# Mutating an antibody Fv against an acetolactate synthase small subunit

The target was the small subunit of acetolactate synthase from Permianibacter, possibly just one domain of it. The site was a face of β-strands, bordered by loops and a helix, where hydrophobic side chains lay among polar and charged ones.

Target sequence: MESVMFLTVRNNEGALERLLRVTRHRGFAVQSLQVQNSRSQDIYDVTLRLTGERATENLSRQLGKLVDVMSVNAVAEPMLLRSAV

Starting Fv: VH: EVQLVESGGDLVKPGGSLKLSCAASGFTFSNSHMSWVRQTPDKRLEWVATILTKGDVTYYPDTVKGRFTISRDNAKNTLYLQMSSLKSEDTAMYYCTRQPYKGGVWRNYFDYWGQGTSVTVSS VL: NIMMTQSPSSLAVSAGEKVTMNCKSSQSNPLAEYLKYFLAWYQQKPGQSPKLLIYWASTRASGVPDRFTGSGSGTDFTLTISSVQTEDLAVYYCHQNFFQHQITFGGGTKLEIK

Numbering runs sequentially along each chain, without an antibody numbering scheme. All structures and binding outcomes here were in silico predictions from a model, and none was measured.

In the starting complex, light-chain aromatic residues surrounded target F6, and light E33 formed a salt bridge with target R49. Heavy Y59 lay against target M70 and S71, while heavy N108 hydrogen-bonded to target N73. Each trial mutated the template, meaning the best design so far, and was compared with it.

## Trial 1: heavy G103->R

Heavy G103->R, in CDR-H3, left predicted binding essentially unchanged. The glycine had only grazed target E57, and the arginine grazed target A55 instead, forming no salt bridge. New contacts with target K65 and M79 appeared elsewhere without evident benefit. The starting design remained the template.

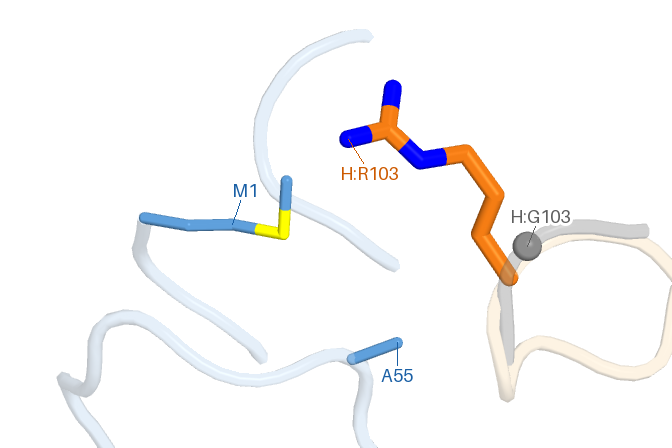
Heavy G103->R near target M1 and A55, with the old binder laid onto the new pose, the old side chain gray, the new one orange and target residues blue. These views use one predicted model apiece and draw its polar contacts as dashes; only those that persist from model to model count as bonds in the text.

## Trial 2: heavy V105->S and light Q100->F

Together, heavy V105->S and light Q100->F were predicted to improve binding greatly. In CDR-H3, the valine had merely brushed target A74, whereas the serine hydrogen-bonded to its backbone and rested against target N73. In CDR-L3, phenylalanine made firmer contact with target S71 than glutamine had.

The Fv also repositioned. Heavy H33 gained a hydrogen bond to target S71, heavy W106 settled against that serine, and heavy D56 formed a salt bridge with target R10. Some contacts went, including the bond from heavy N108 to target N73. A small hydroxyl group plausibly suited the exposed strand backbone, but neither mutation could be credited alone. Both entered the template.

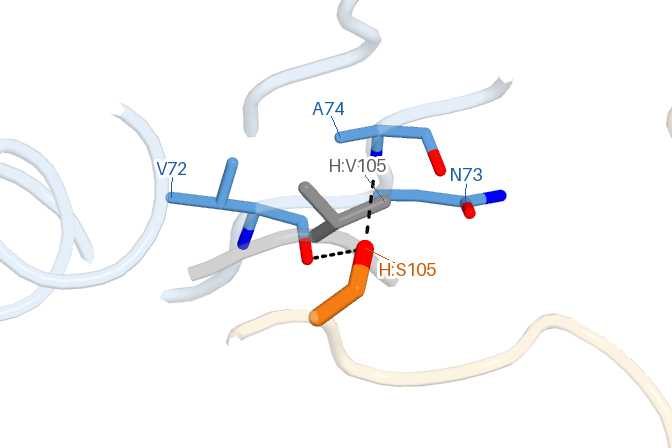
Heavy V105->S beside target V72, N73 and A74, with the old binder laid onto the new pose.

## Trial 3: heavy G104->V and light F99->H

The variant with heavy G104->V and light F99->H ranked far lower. Light F99 had lain against target F6, D45 and V46. Histidine kept F6 and hydrogen-bonded to target T8, but lost the other neighbours. Heavy V104 grazed target T56, away from the glycine's light contacts around target S60.

The binding orientation changed, breaking the hydrogen bonds of heavy H33 and S105. A more polar ring beside target F6, a stiffer CDR-H3, or both may have been responsible. The pair was dropped.

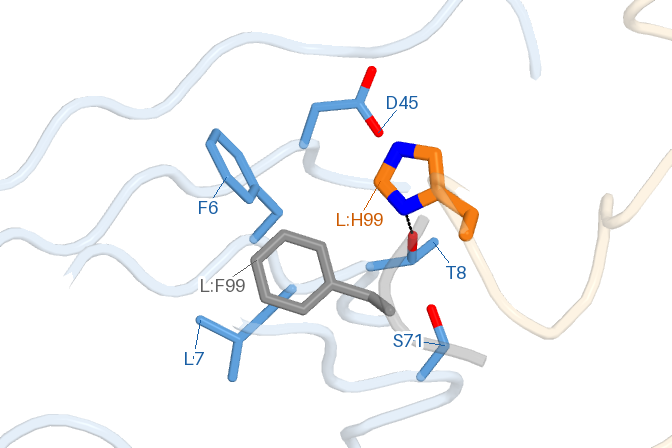
Light F99->H among target F6, L7, T8, D45 and S71, with the old binder laid onto the new pose.

## Trial 4: light Y37->L

With light Y37->L, in CDR-L1, predicted affinity was much lower. Leucine still touched target V75, as tyrosine had, and heavy W106 even gained a backbone hydrogen bond to target N73. The contacts did not explain the drop. The template kept its tyrosine.

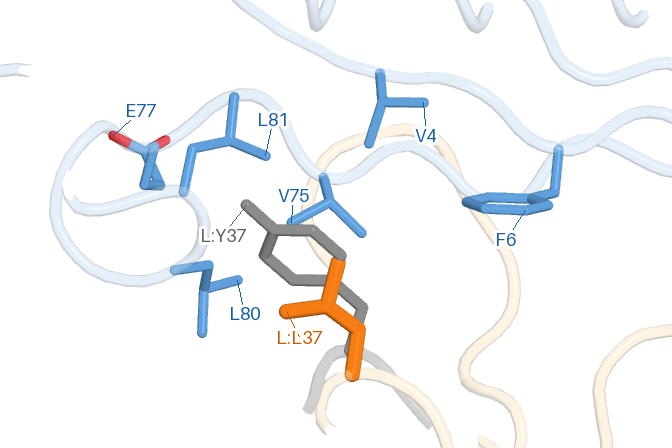
Light Y37->L with target V4, F6, V75, E77, L80 and L81.

## Trial 5: heavy D56->Q and heavy S105->V

Heavy D56->Q and heavy S105->V were predicted to impair binding severely. Neutral glutamine in CDR-H2 gave up the salt bridge with target R10 and found no lasting partner. The restored valine touched target A74 but had no hydroxyl to bond with its backbone. The Fv moved, and heavy H33 lost its bond to target S71.

Either missing polar interaction could have mattered. Light F100 was still present, so it could not sustain the predicted gain against these changes. Neither mutation was kept.

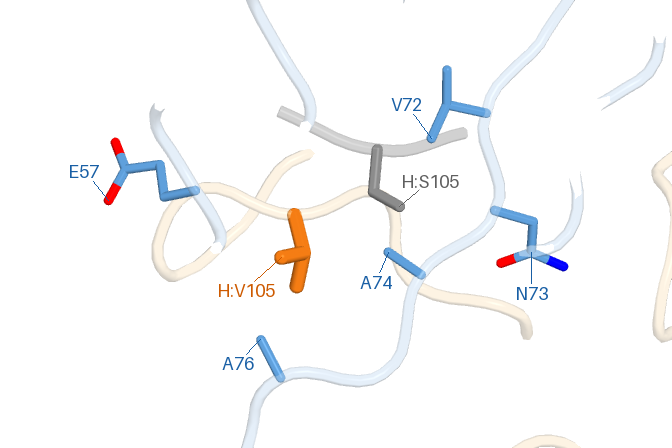
Heavy S105->V with target E57, V72, N73, A74 and A76.

## Trial 6: light Q102->L

Light Q102->L made the Fv more likely to bind, by the model. This CDR-L3 glutamine had hydrogen-bonded to target D45 in the starting design, but had no stable partner in the template. Leucine only brushed target R39, too little to account for the gain, though replacing an idle polar group may have helped the loop settle. L102 joined the template.

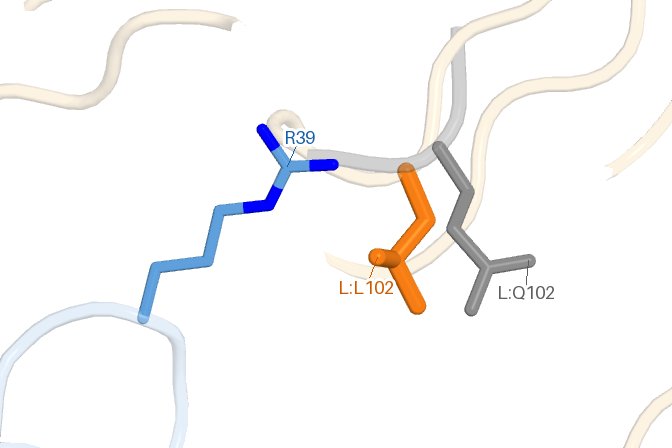
Light Q102->L near target R39.

## Trial 7: heavy S105->R

Predicted binding was sharply reduced by heavy S105->R. Arginine lost the serine's hydrogen bond to the target A74 backbone and only skimmed target V72 and A74. Heavy G104 also lost its backbone bond to target S60, and heavy L52 left target M70, despite new CDR-H3 contacts with target V72 and N73.

This single mutation showed that the position mattered to the prediction. Arginine can donate hydrogen bonds, but was probably too long to do so this close to the strand. Serine stayed.

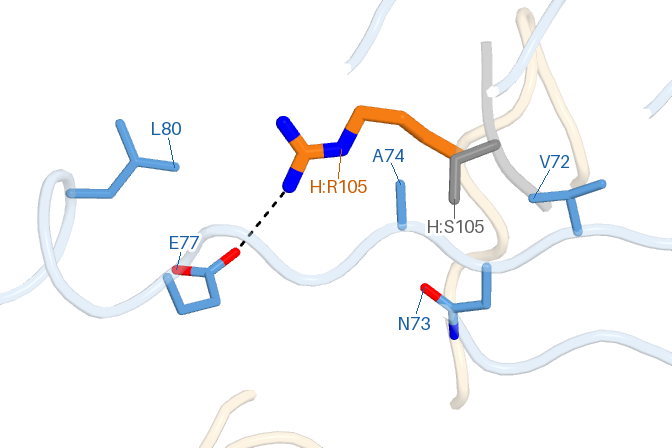
Heavy S105->R with target V72, N73, A74, E77 and L80.

## Trial 8: heavy V57->P and light P30->Y

The combination of heavy V57->P and light P30->Y ranked level with the template. Proline, compact and nonpolar like valine, preserved the CDR-H2 contact with target I43 and M70. In CDR-L1, tyrosine kept the contact with target Q34 and extended it to target Q36. The extra reach brought no net advantage, and neither mutation was adopted.

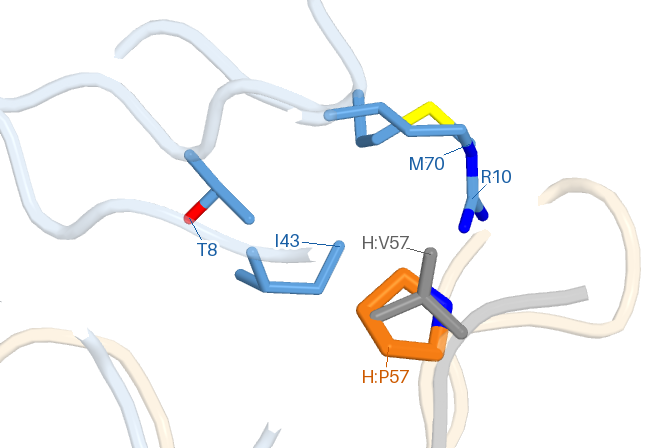
Heavy V57->P with target T8, R10, I43 and M70.

## Trial 9: heavy Q99->Y

Heavy Q99->Y was predicted to improve binding. Neither residue made lasting contact with the target from this position at the base of CDR-H3. Elsewhere, heavy W47 met target R39, heavy Y59 met target S40, and heavy N108 regained its hydrogen bond to target N73, while heavy G104 lost its bond to target S60.

The effect was presumably indirect, with the ring perhaps bracing the loops from within the Fv. Y99 was carried forward.

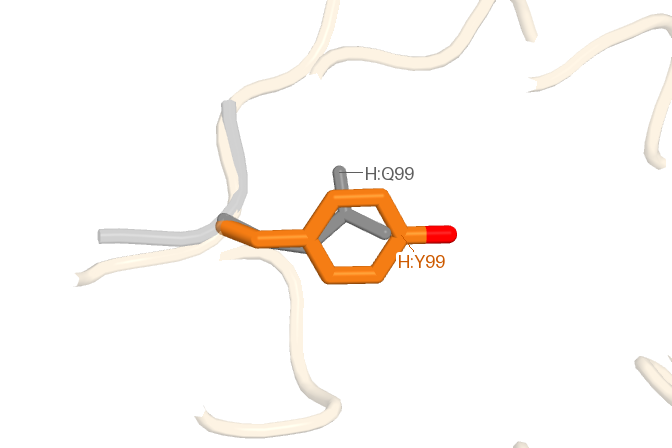
Heavy Q99->Y, with no target residue close enough to be drawn.

## Trial 10: heavy G104->F and light Y37->W

With heavy G104->F and light Y37->W, predicted affinity hardly moved. Phenylalanine lay against the helix residues E57, S60 and R61 of the target, which glycine had only brushed. Tryptophan kept target V75 and exchanged target E77 for A76, while heavy S105 slipped off target N73.

Heavy position 104 could evidently take a side chain in this setting, hinting that bulk there was not the whole explanation for trial 3. The template was unchanged.

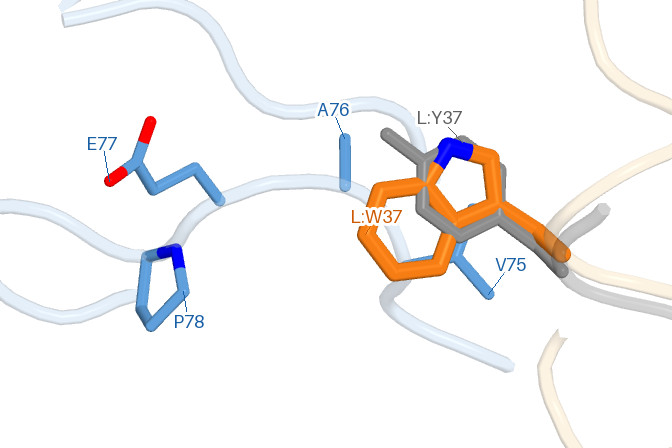
Light Y37->W beside target V75, A76, E77 and P78.

## Trial 11: light F38->H and light T59->Y

Light F38->H with light T59->Y left the Fv about as likely to bind, by the model. Histidine retained the contact with target F6, suggesting that a more polar ring could serve at this CDR-L1 position. In CDR-L2, where threonine had made no stable contact, tyrosine just reached target E77 and L80. Heavy N108 lost its bond to target N73 at no apparent net cost. The pair was set aside.

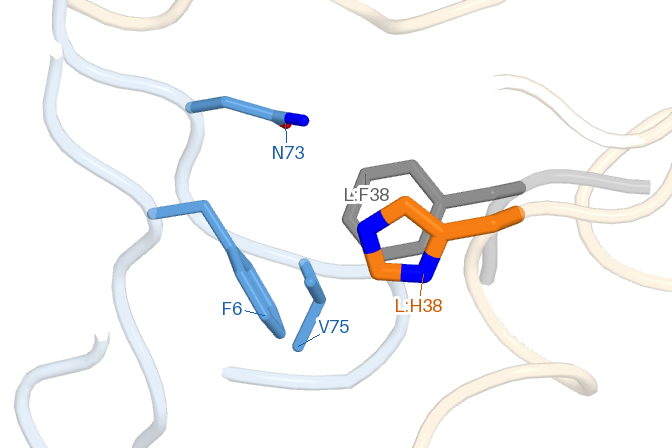
Light F38->H with target F6, N73 and V75.

## Trial 12: light Y37->L

Light Y37->L, made on the current template, left predicted binding about the same. Leucine held on to target V75 and traded target E77 for F6, while heavy R107 gained hydrogen bonds to target N73 and the A74 backbone.

The same mutation had ranked far lower in trial 4, before light L102 and heavy Y99 were present. Its effect thus appeared to depend on the background, and the new bonds may have compensated. Tyrosine was retained.

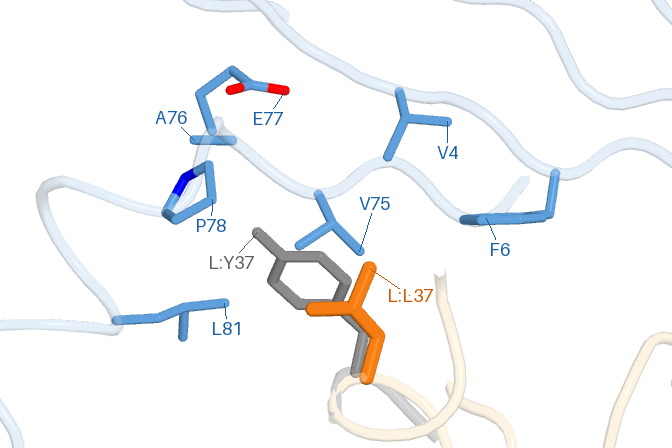
Light Y37->L with target V4, F6, V75, A76, E77, P78 and L81.

## Trial 13: heavy V57->R and light H101->R

Heavy V57->R and light H101->R lowered predicted affinity greatly. Heavy R57 hydrogen-bonded to the backbone of target V69 and M70 but abandoned target I43. Light H101 had fitted against target S38, R39 and D45, hydrogen-bonding to the latter two. Arginine replaced all this with a salt bridge to D45.

The Fv was displaced, separating heavy H33 from target S71 and heavy W47 from target R39. The new polar bonds apparently could not make up for the close fit of the shorter residues, though the cost could not be assigned to either mutation. Both were discarded.

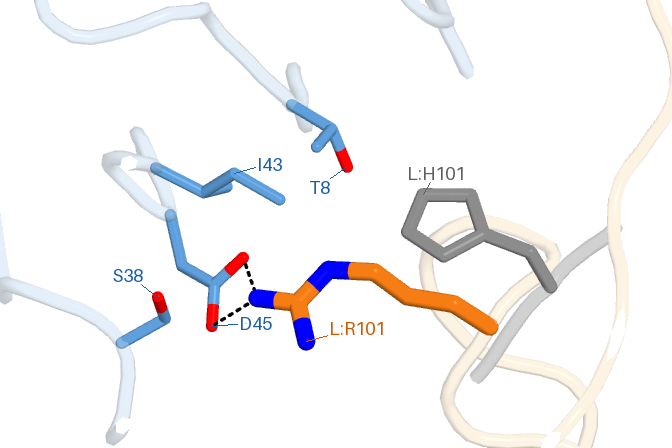
Light H101->R with target T8, S38, I43 and D45, with the old binder laid onto the new pose.

## Trial 14: heavy G103->Y

Heavy G103->Y made no appreciable difference to predicted binding. Tyrosine rested against target E57, which glycine had scarcely reached. Heavy G104 and W106 gained backbone hydrogen bonds, while heavy L52 lost target M70. As with arginine in trial 1, this position seemed to accept a large residue without profiting from it. The template kept glycine.

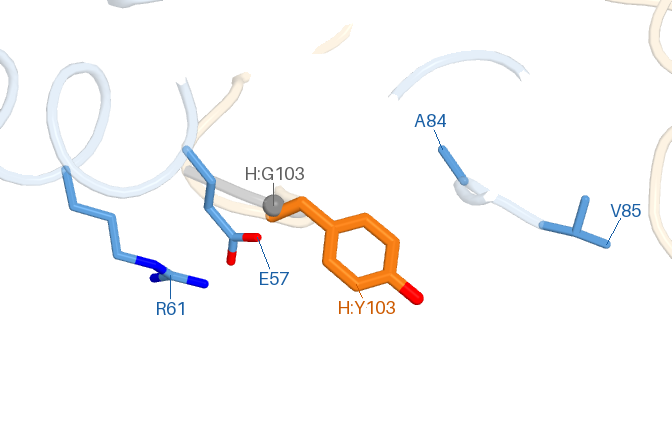
Heavy G103->Y with target E57, R61, A84 and V85.

## Trial 15: heavy H33->F and light L31->V

The design carrying heavy H33->F and light L31->V ranked much lower. Phenylalanine in CDR-H1 still touched target S71 but lacked the ring nitrogen needed to hydrogen-bond to it. Heavy W47, L52 and V57 also lost contact with target R39, T8 and I43, respectively.

Neither residue at light position 31 engaged the target steadily, making the histidine's loss the likelier cause, although it was not tested alone. The template stood.

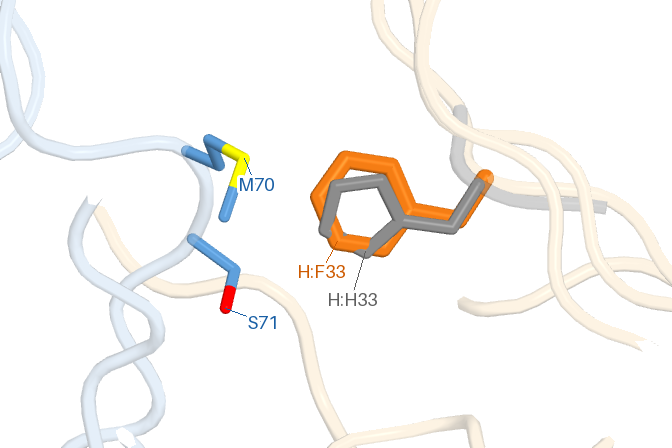
Heavy H33->F beside target M70 and S71.

## The best design

The template from trial 9 was best overall, carrying heavy Q99->Y and V105->S with light Q100->F and Q102->L. Its predicted binding was far better than that of the starting Fv, and its interface was modelled with confidence.

Final Fv: VH: EVQLVESGGDLVKPGGSLKLSCAASGFTFSNSHMSWVRQTPDKRLEWVATILTKGDVTYYPDTVKGRFTISRDNAKNTLYLQMSSLKSEDTAMYYCTRYPYKGGSWRNYFDYWGQGTSVTVSS VL: NIMMTQSPSSLAVSAGEKVTMNCKSSQSNPLAEYLKYFLAWYQQKPGQSPKLLIYWASTRASGVPDRFTGSGSGTDFTLTISSVQTEDLAVYYCHQNFFFHLITFGGGTKLEIK

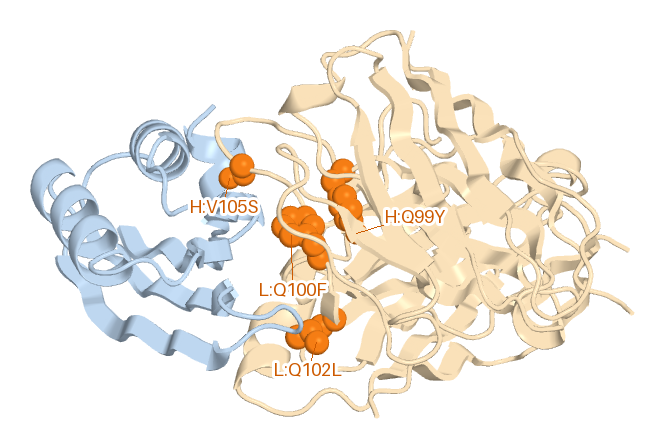
The whole final complex, with the target pale blue, the binder pale orange and side chains that differ from the start as orange spheres.

## What the predictions favored on this target

Along the target strand from S71 to A74, the predictions favored precisely placed hydrogen bonds. Heavy S105 bonded to the A74 backbone, heavy W106 paired backbones with V72, and heavy H33 bonded to S71. That last bond disappeared in most of the large setbacks.

Target F6 was covered by light Y34, F38 and F99, while target I43 and M70 suited a compact nonpolar residue at heavy 57. Acidic heavy D56 and light E33 matched target R10 and R49, and light H101 fitted between target R39 and D45. Heavy Y99 and light L102 improved predicted binding with little or no direct contact, so supporting positions also counted.

The predictions argued against arginine at heavy 105 and, less certainly because the mutations were paired, against arginine at heavy 57 or light 101 and against replacing heavy H33, heavy D56 or light F99. Leucine at light 37 was risky, depending on the background. Large side chains at heavy 103 and 104 added contacts with the target helix but no predicted gain, so the model favored preserving the fit on the strands over enlarging the interface.